# Reshaping a nanobody against a PIN domain nuclease

The starting design is a nanobody (VHH) of 121 residues that takes up no well-defined position on its target, a PIN domain nuclease from Thermoproteota. Every structure and outcome here comes from computation, and no affinity has been measured.

Target sequence: MSYIDTSIIVAALDPQDPRFKKARALLEEEGDKVISEVVLAELASIVARREGITSSIASRLGLSREEALIAILLYILKRFNLRYKSIENTTRLPLIGKVYRPIATAVELAPWAKLRTLDLLHVAYVKLMKNGGEPIRKLVTADSDFKKARRLLKEEVCIDLHIITC

Starting nanobody: QVQLQESGGGLVQPGGSLRLSCAASGRITGSFARSWFRQAPGKEREFVATAFLGFGITFYADSVQGRFTVSRDNAKNTVYLQMNSLKPEDTAVYYCAILDLDNLINPELYWGQGTQVTVSS

The two are predicted to dock like this:
Amino acid sequence: MSYIDTSIIVAALDPQDPRFKKARALLEEEGDKVISEVVLAELASIVARREGITSSIASRLGLSREEALIAILLYILKRFNLRYKSIENTTRLPLIGKVYRPIATAVELAPWAKLRTLDLLHVAYVKLMKNGGEPIRKLVTADSDFKKARRLLKEEVCIDLHIITC
Amino acid sequence: QVQLQESGGGLVQPGGSLRLSCAASGRITGSFARSWFRQAPGKEREFVATAFLGFGITFYADSVQGRFTVSRDNAKNTVYLQMNSLKPEDTAVYYCAILDLDNLINPELYWGQGTQVTVSS
Repeated sequence: MSYIDTSIIVAALDPQDPRFKKARALLEEEGDKVISEVVLAELASIVARREGITSSIASRLGLSREEALIAILLYILKRFNLRYKSIENTTRLPLIGKVYRPIATAVELAPWAKLRTLDLLHVAYVKLMKNGGEPIRKLVTADSDFKKARRLLKEEVCIDLHIITC
Repeated sequence: QVQLQESGGGLVQPGGSLRLSCAASGRITGSFARSWFRQAPGKEREFVATAFLGFGITFYADSVQGRFTVSRDNAKNTVYLQMNSLKPEDTAVYYCAILDLDNLINPELYWGQGTQVTVSS
């Protein structure tokens, strides 16, 4: 099973992306694939920020902008057979208190992986999903910044990192 | 290239029924929705119904909710619009459309030629 980073999905939906062919082939040929809440949020943000896409689809299909955005997200999940998984619990951090568990896990990982916030959250979700019994073997990304996390992923999460490049 | 062919239009009395068909042919990779639109003379084209492929989800315009039903025959790659309890205000040219999101940056929308529905005494 592979955890799919947002960058792969975006590349697979844009024929002008230099990684399009590799990303599309990977998503169509890869077996069991999982995504998290952060992937869903990133996809929603990227689609909504692409000027005119959501509003054009809403107008053409007679939907609200919200309905069109949700429908686009559902299409992406179905098109690439992506299984969505959420984390529904909290934990306590010393002195801070009750924190949503993926955020707390990201805080604990932050000193060991110099990643941007959203990339750090991807690692946190993979760790939690694997510890929760998901048979995740690798994280797949088109973002070379994840190289910084390769050792952390291998040693602390026991998964491989697969980076798609041009 | 996707091609769409509507059929089943005609003249019907108020309260009557018609069934429209939309057959699709050609490559439909990444197709997202099959939709019905209509355009009355002097009016803008308006949404009637959309079936989202692979999700079992259908949306209807408020003006047709409860009277119109979308169904599918996947083997024939055909979508149907069953129109019941027809009213004179349903008089329009009905268009089938497919939205293909295989290219998210520039999604492709394909239209049929349209079929005339006239509801009149």

Residues are numbered sequentially along each chain, not by an antibody scheme.

## G54→K and N103→R

The first candidate puts positive side chains in CDR2 and CDR3, where the old residues have no contacts we can trust. The pair is probably a neutral change. The nanobody still finds no settled position, and we keep the starting design.

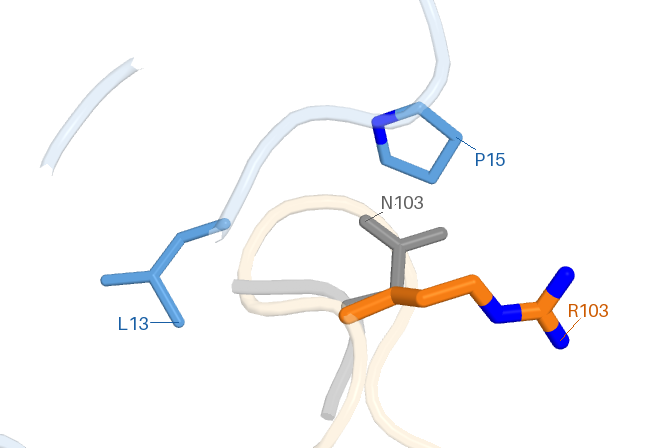
Binder N103→R near target L13 and P15, with the old side chain gray, the new one orange and target residues blue. Dashes in these pictures mark polar contacts in a single prediction; some don't hold up in repeat predictions, and the text doesn't count them.

## L104→T and I105→N

Two hydrophobic CDR3 residues, neither with a reliable placement, turn polar. The result is likely on par with the start. T104 hydrogen-bonds to target R50 and the L13 backbone, and N105 to target D14 and R50, but these bonds bring no predicted gain. Neither swap is kept.

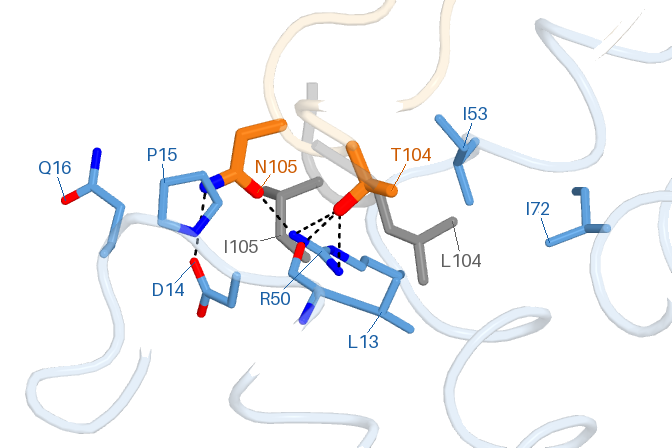
Binder L104→T and I105→N beside target L13, D14, P15 and R50.

## G30→D and N103→D

Consider aspartates in CDR1 and CDR3, again at positions with no dependable contacts. Predicted affinity rises, and this becomes the best design so far. D103 rests against target P15, while D30 holds no lasting contact. Negative charge may suit a site with several basic residues, but the contacts explain little and cannot separate the two swaps.

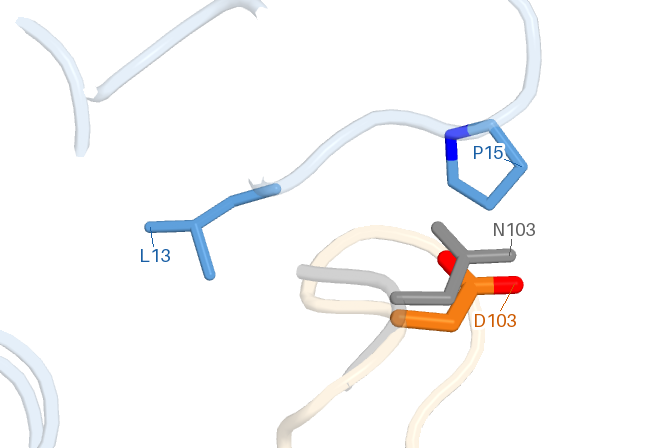
Binder N103→D beside target L13 and P15.

## G54→L

G54 in CDR2 makes no consistent contact with the target. Leucine here probably gives a better binder, and we carry it forward.

L54 lies against target Y75 and K78. Binder F32 gains target I57 and I72, and binder A33 gains target L61, although a few contacts elsewhere go, including binder F55 with target K78. This swap stands alone, so it earns the credit. The leucine plausibly covers the tyrosine ring and the lysine's aliphatic stem, which glycine cannot reach.

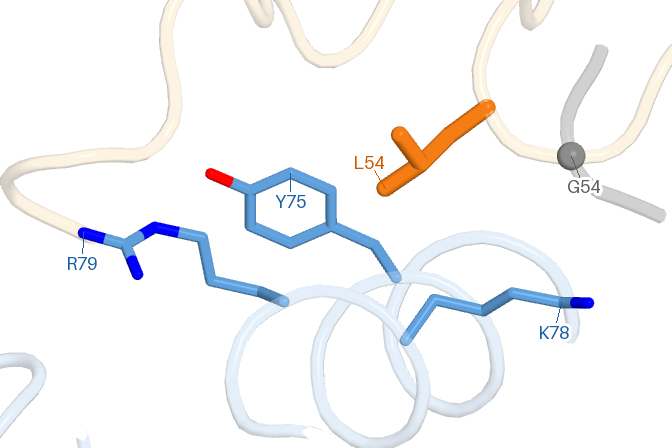
Binder G54→L with target Y75, K78 and R79.

## F59→W and P107→Y

F59 in CDR2 sits against target L63 and E67, while P107 in CDR3 only grazes target I57 and R60. With larger aromatics at both, the binder is likely level with the best design so far.

W59 keeps the same partners, and Y107 spreads over target I53, S56 and R60. Binder F37 picks up target L61 as binder F52 loses it, so the extra bulk may mostly redistribute the packing. We keep neither swap.

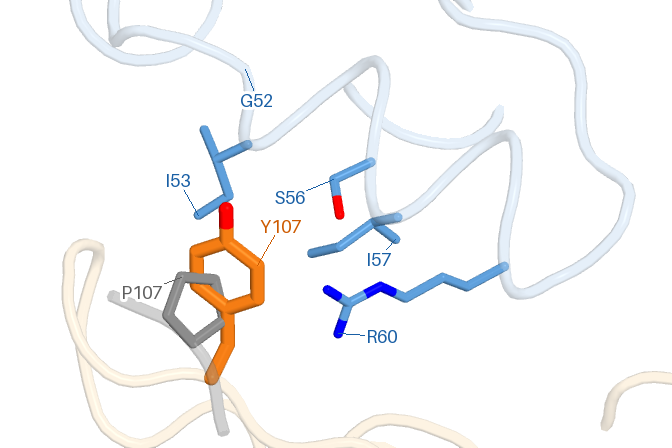
Binder P107→Y with target I53, S56, I57 and R60.

## T50→I and D102→S

Binder T50 in CDR2 touches target L61 and hydrogen-bonds to its backbone. D102 in CDR3 holds target R24 through a salt bridge and a backbone hydrogen bond. With isoleucine and serine in their places, predicted affinity falls sharply.

The model no longer places the nanobody reliably, and the pair is rejected. Isoleucine lacks the hydroxyl and serine the charge, but we cannot tell which change does the damage.

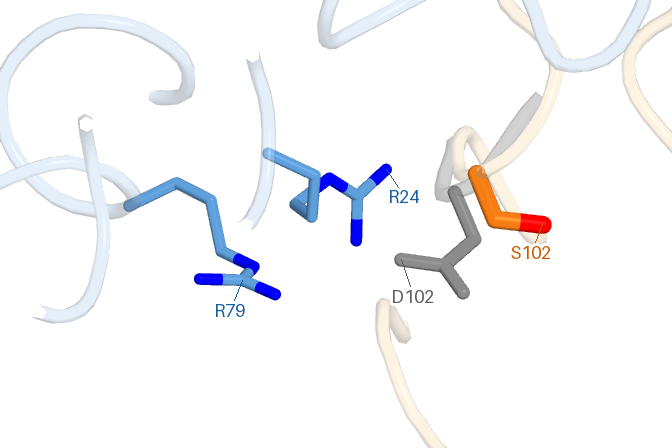
Binder D102→S near target R24 and R79.

## F52→V and F59→H

These CDR2 phenylalanines cover neighbouring patches, F52 on target L61, L63 and A71, and F59 on target L63 and E67. Valine and histidine here probably make a far worse binder.

The docked arrangement is lost, so both phenylalanines stay. A shorter side chain and a more polar ring presumably cover this largely hydrophobic surface poorly, though either could be responsible.

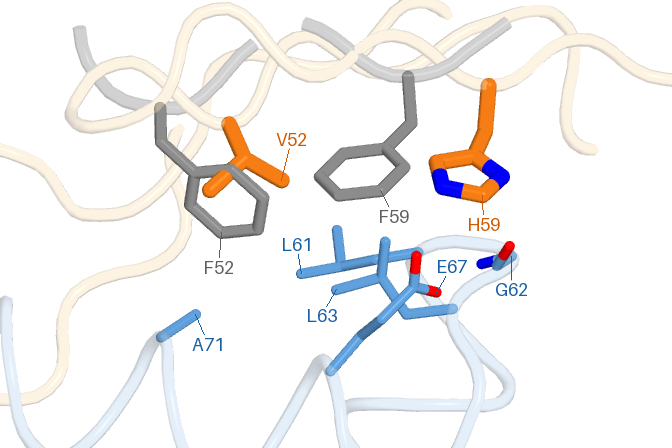
Binder F52→V and F59→H near target L61, L63, E67 and A71.

## F32→L and I105→V

F32 in CDR1 nestles among target I57, L61, A71, I72 and Y75, and I105 in CDR3 leans on target D14 and R50. Trimming both likely leaves a much poorer binder than the best design so far.

Again no trustworthy pose remains, and we discard the pair. I suspect F32→L, since leucine would underfill the space the ring occupies, but this candidate does not isolate it.

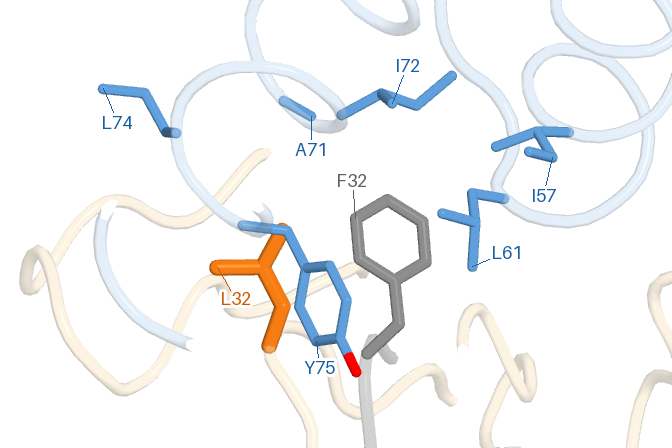
Binder F32→L among target I57, L61, A71, I72 and Y75.

## L99→I and N106→R

In CDR3, L99 contacts target I57 and L61, while N106 has no regular partner. Changing them to isoleucine and arginine raises the predicted affinity, and both go forward.

I99 retains only target L61, and R106 just brushes target Q16. Binder L54 adds target R79 and binder P107 adds target I53, while binder F32 and A33 let go of target L61. The interface shifts a little, with no obvious explanation for the gain.

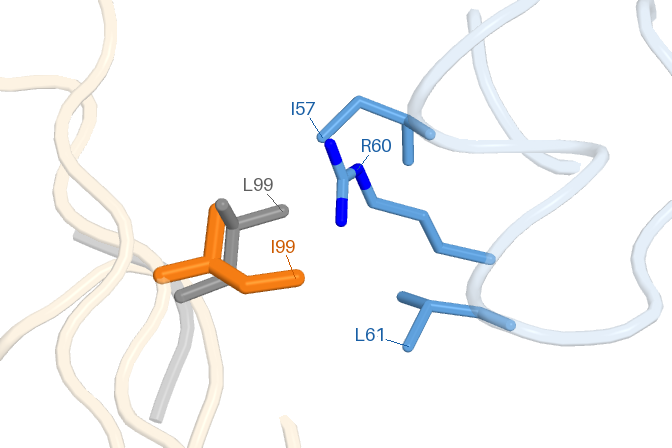
Binder L99→I with target I57, R60 and L61.

## I105→N

Binder I105 still lies against target D14 and R50. Asparagine on its own is probably a neutral change. It hydrogen-bonds to the same two loop residues, apparently an even trade for the packing, and isoleucine stays for now.

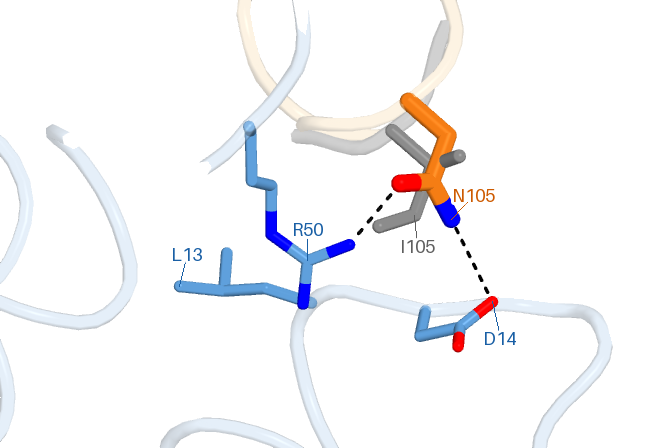
Binder I105→N with target L13, D14 and R50.

## D102→P and P107→E

Binder D102 now forms salt bridges with target R24 and R79, plus the backbone hydrogen bond to R24, and binder P107 touches target I53. Proline and glutamate here likely improve on the best design so far, and we adopt both.

P102 gives up the salt bridges but keeps the backbone bond. E107 lies along target I53 and I57, hydrogen-bonds to target S56 and pairs with target R60. An unfavourable approach of binder D103 to target D14 also disappears. Better charge matching could explain the gain, as could a stiffer loop at 102. Evidently an acid at 102 is dispensable in this setting, which makes its loss a less convincing explanation for the T50→I and D102→S result.

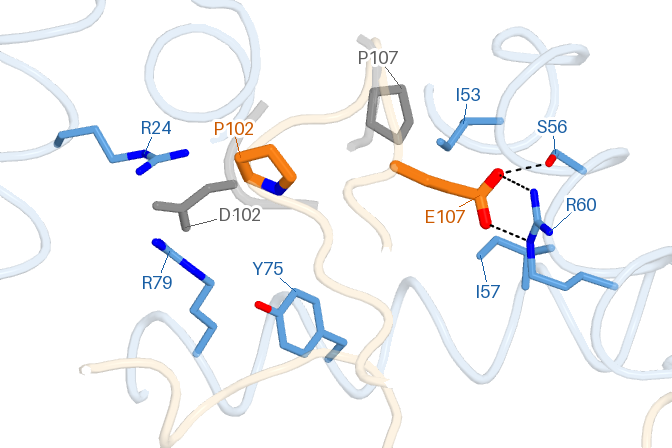
Binder D102→P and P107→E with target R24, I53, S56, R60 and R79.

## D100→L and I105→N

In CDR3, D100 hydrogen-bonds to target Y75, and I105 now rests on target P15. With leucine and asparagine, modelled affinity goes up, and the pair is kept.

L100 has no persistent target contact, and N105 hydrogen-bonds to target R50. Binder D30 now bridges to target R24 and R79, and binder L101 regains target I72, while binder E107 loses its hydrophobic contacts. Since I105→N was neutral alone, D100→L may be helping indirectly by reshaping the loop, but that earlier test had a different background.

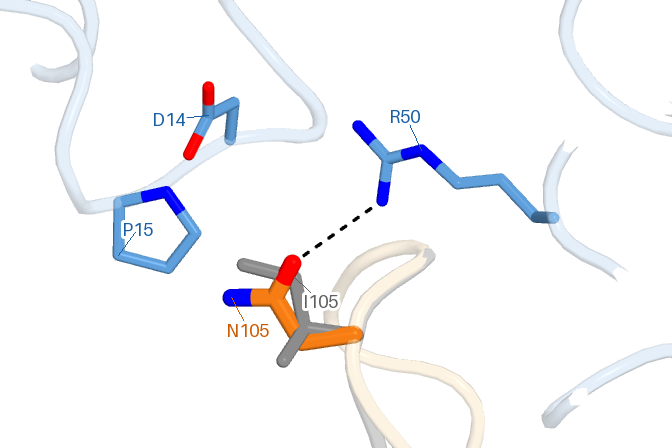
Binder I105→N with target D14, P15 and R50.

## S31→I and I57→G

Binder S31 in CDR1 skims target Y75, and binder I57 in CDR2 skims target L74. Swapping them for isoleucine and glycine is probably neutral. I31 remains marginal and G57 loses touch, suggesting that both sit at the rim of the interface. Neither is kept.

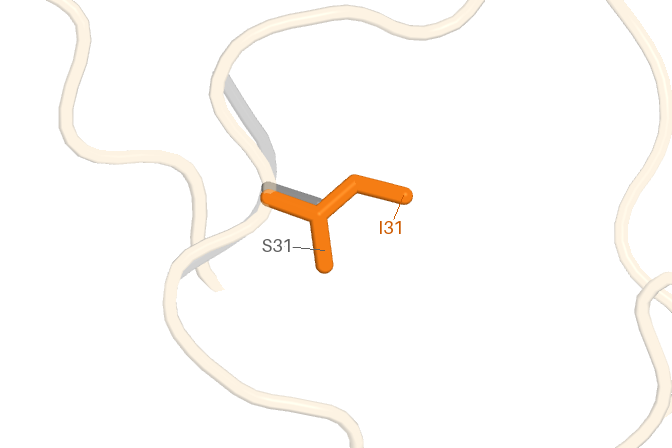
Binder S31→I, with no target residue close enough to draw.

## A33→L and R106→N

A33 in CDR1 is only just in reach of target L61, as is R106 in CDR3 of target I53. With leucine at 33 and the original asparagine at 106, the binder is likely far poorer than the best design so far.

L33 does pack against target L61, but binder I99 loses that contact, binder L101 loses target I72, and binder L104 loses its backbone hydrogen bond to target R50. N106 merely grazes target P15. The leucine may crowd CDR3, or the arginine may matter more than its contacts suggest. Both swaps are dropped.

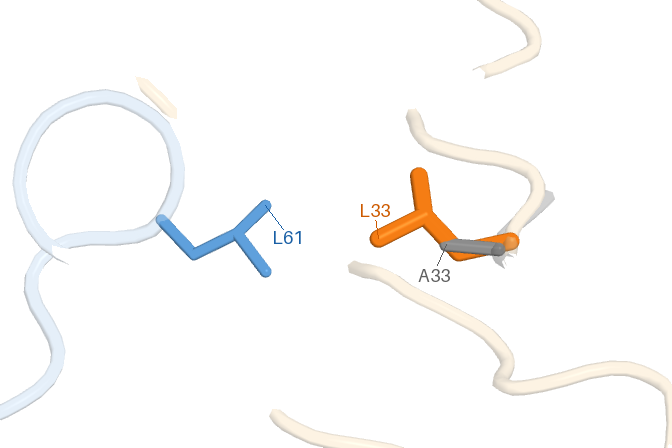
Binder A33→L beside target L61.

## T29→S

T29 in CDR1 makes glancing contact with target R79. Serine leaves the predicted affinity about where it was. Its contact is just as light, so the methyl group seems unimportant, although binder T50 slips off target L61. Threonine stays.

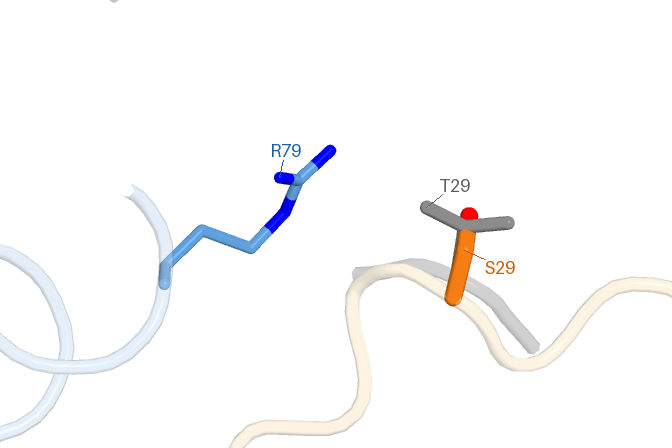
Binder T29→S beside target R79.

## What this target wants

The best design overall is the one completed by D100→L and I105→N. It also carries G30→D, G54→L, L99→I, D102→P, N103→D, N106→R and P107→E. Its interface is modelled with confidence, and it is predicted to bind far better than the start.

Final nanobody: QVQLQESGGGLVQPGGSLRLSCAASGRITDSFARSWFRQAPGKEREFVATAFLLFGITFYADSVQGRFTVSRDNAKNTVYLQMNSLKPEDTAVYYCAIILLPDLNREELYWGQGTQVTVSS

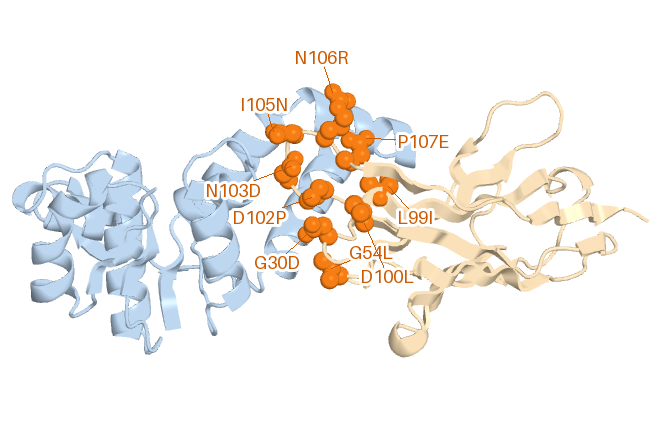
The final complex, with the target pale blue, the binder pale orange and side chains that differ from the start as orange spheres.

The predictions favor a hydrophobic centre over the target's helical I57, L61, A71, I72 and Y75, extending to L63 in a loop. Aromatics at binder 32, 52, 55 and 59 cover it, supported by framework F47 and by T50, I99 and L101. Leucine at binder 54, against target Y75, K78 and R79, is the one gain traced to a single swap.

Around that centre, they favor acids facing the target's arginines, with binder D30 at R24 and R79 and binder E107 at R60. Binder P102 keeps a backbone bond to target R24, D103 and L104 settle against target L13 and P15, and L104 and N105 hydrogen-bond to target R50. Binder 29, 31 and 57 look tolerant.

The changes to avoid are shrinking the central aromatics, combining T50→I with D102→S, and enlarging A33 while removing R106. Each large predicted loss came from a pair of swaps, so the blame on any one residue remains uncertain.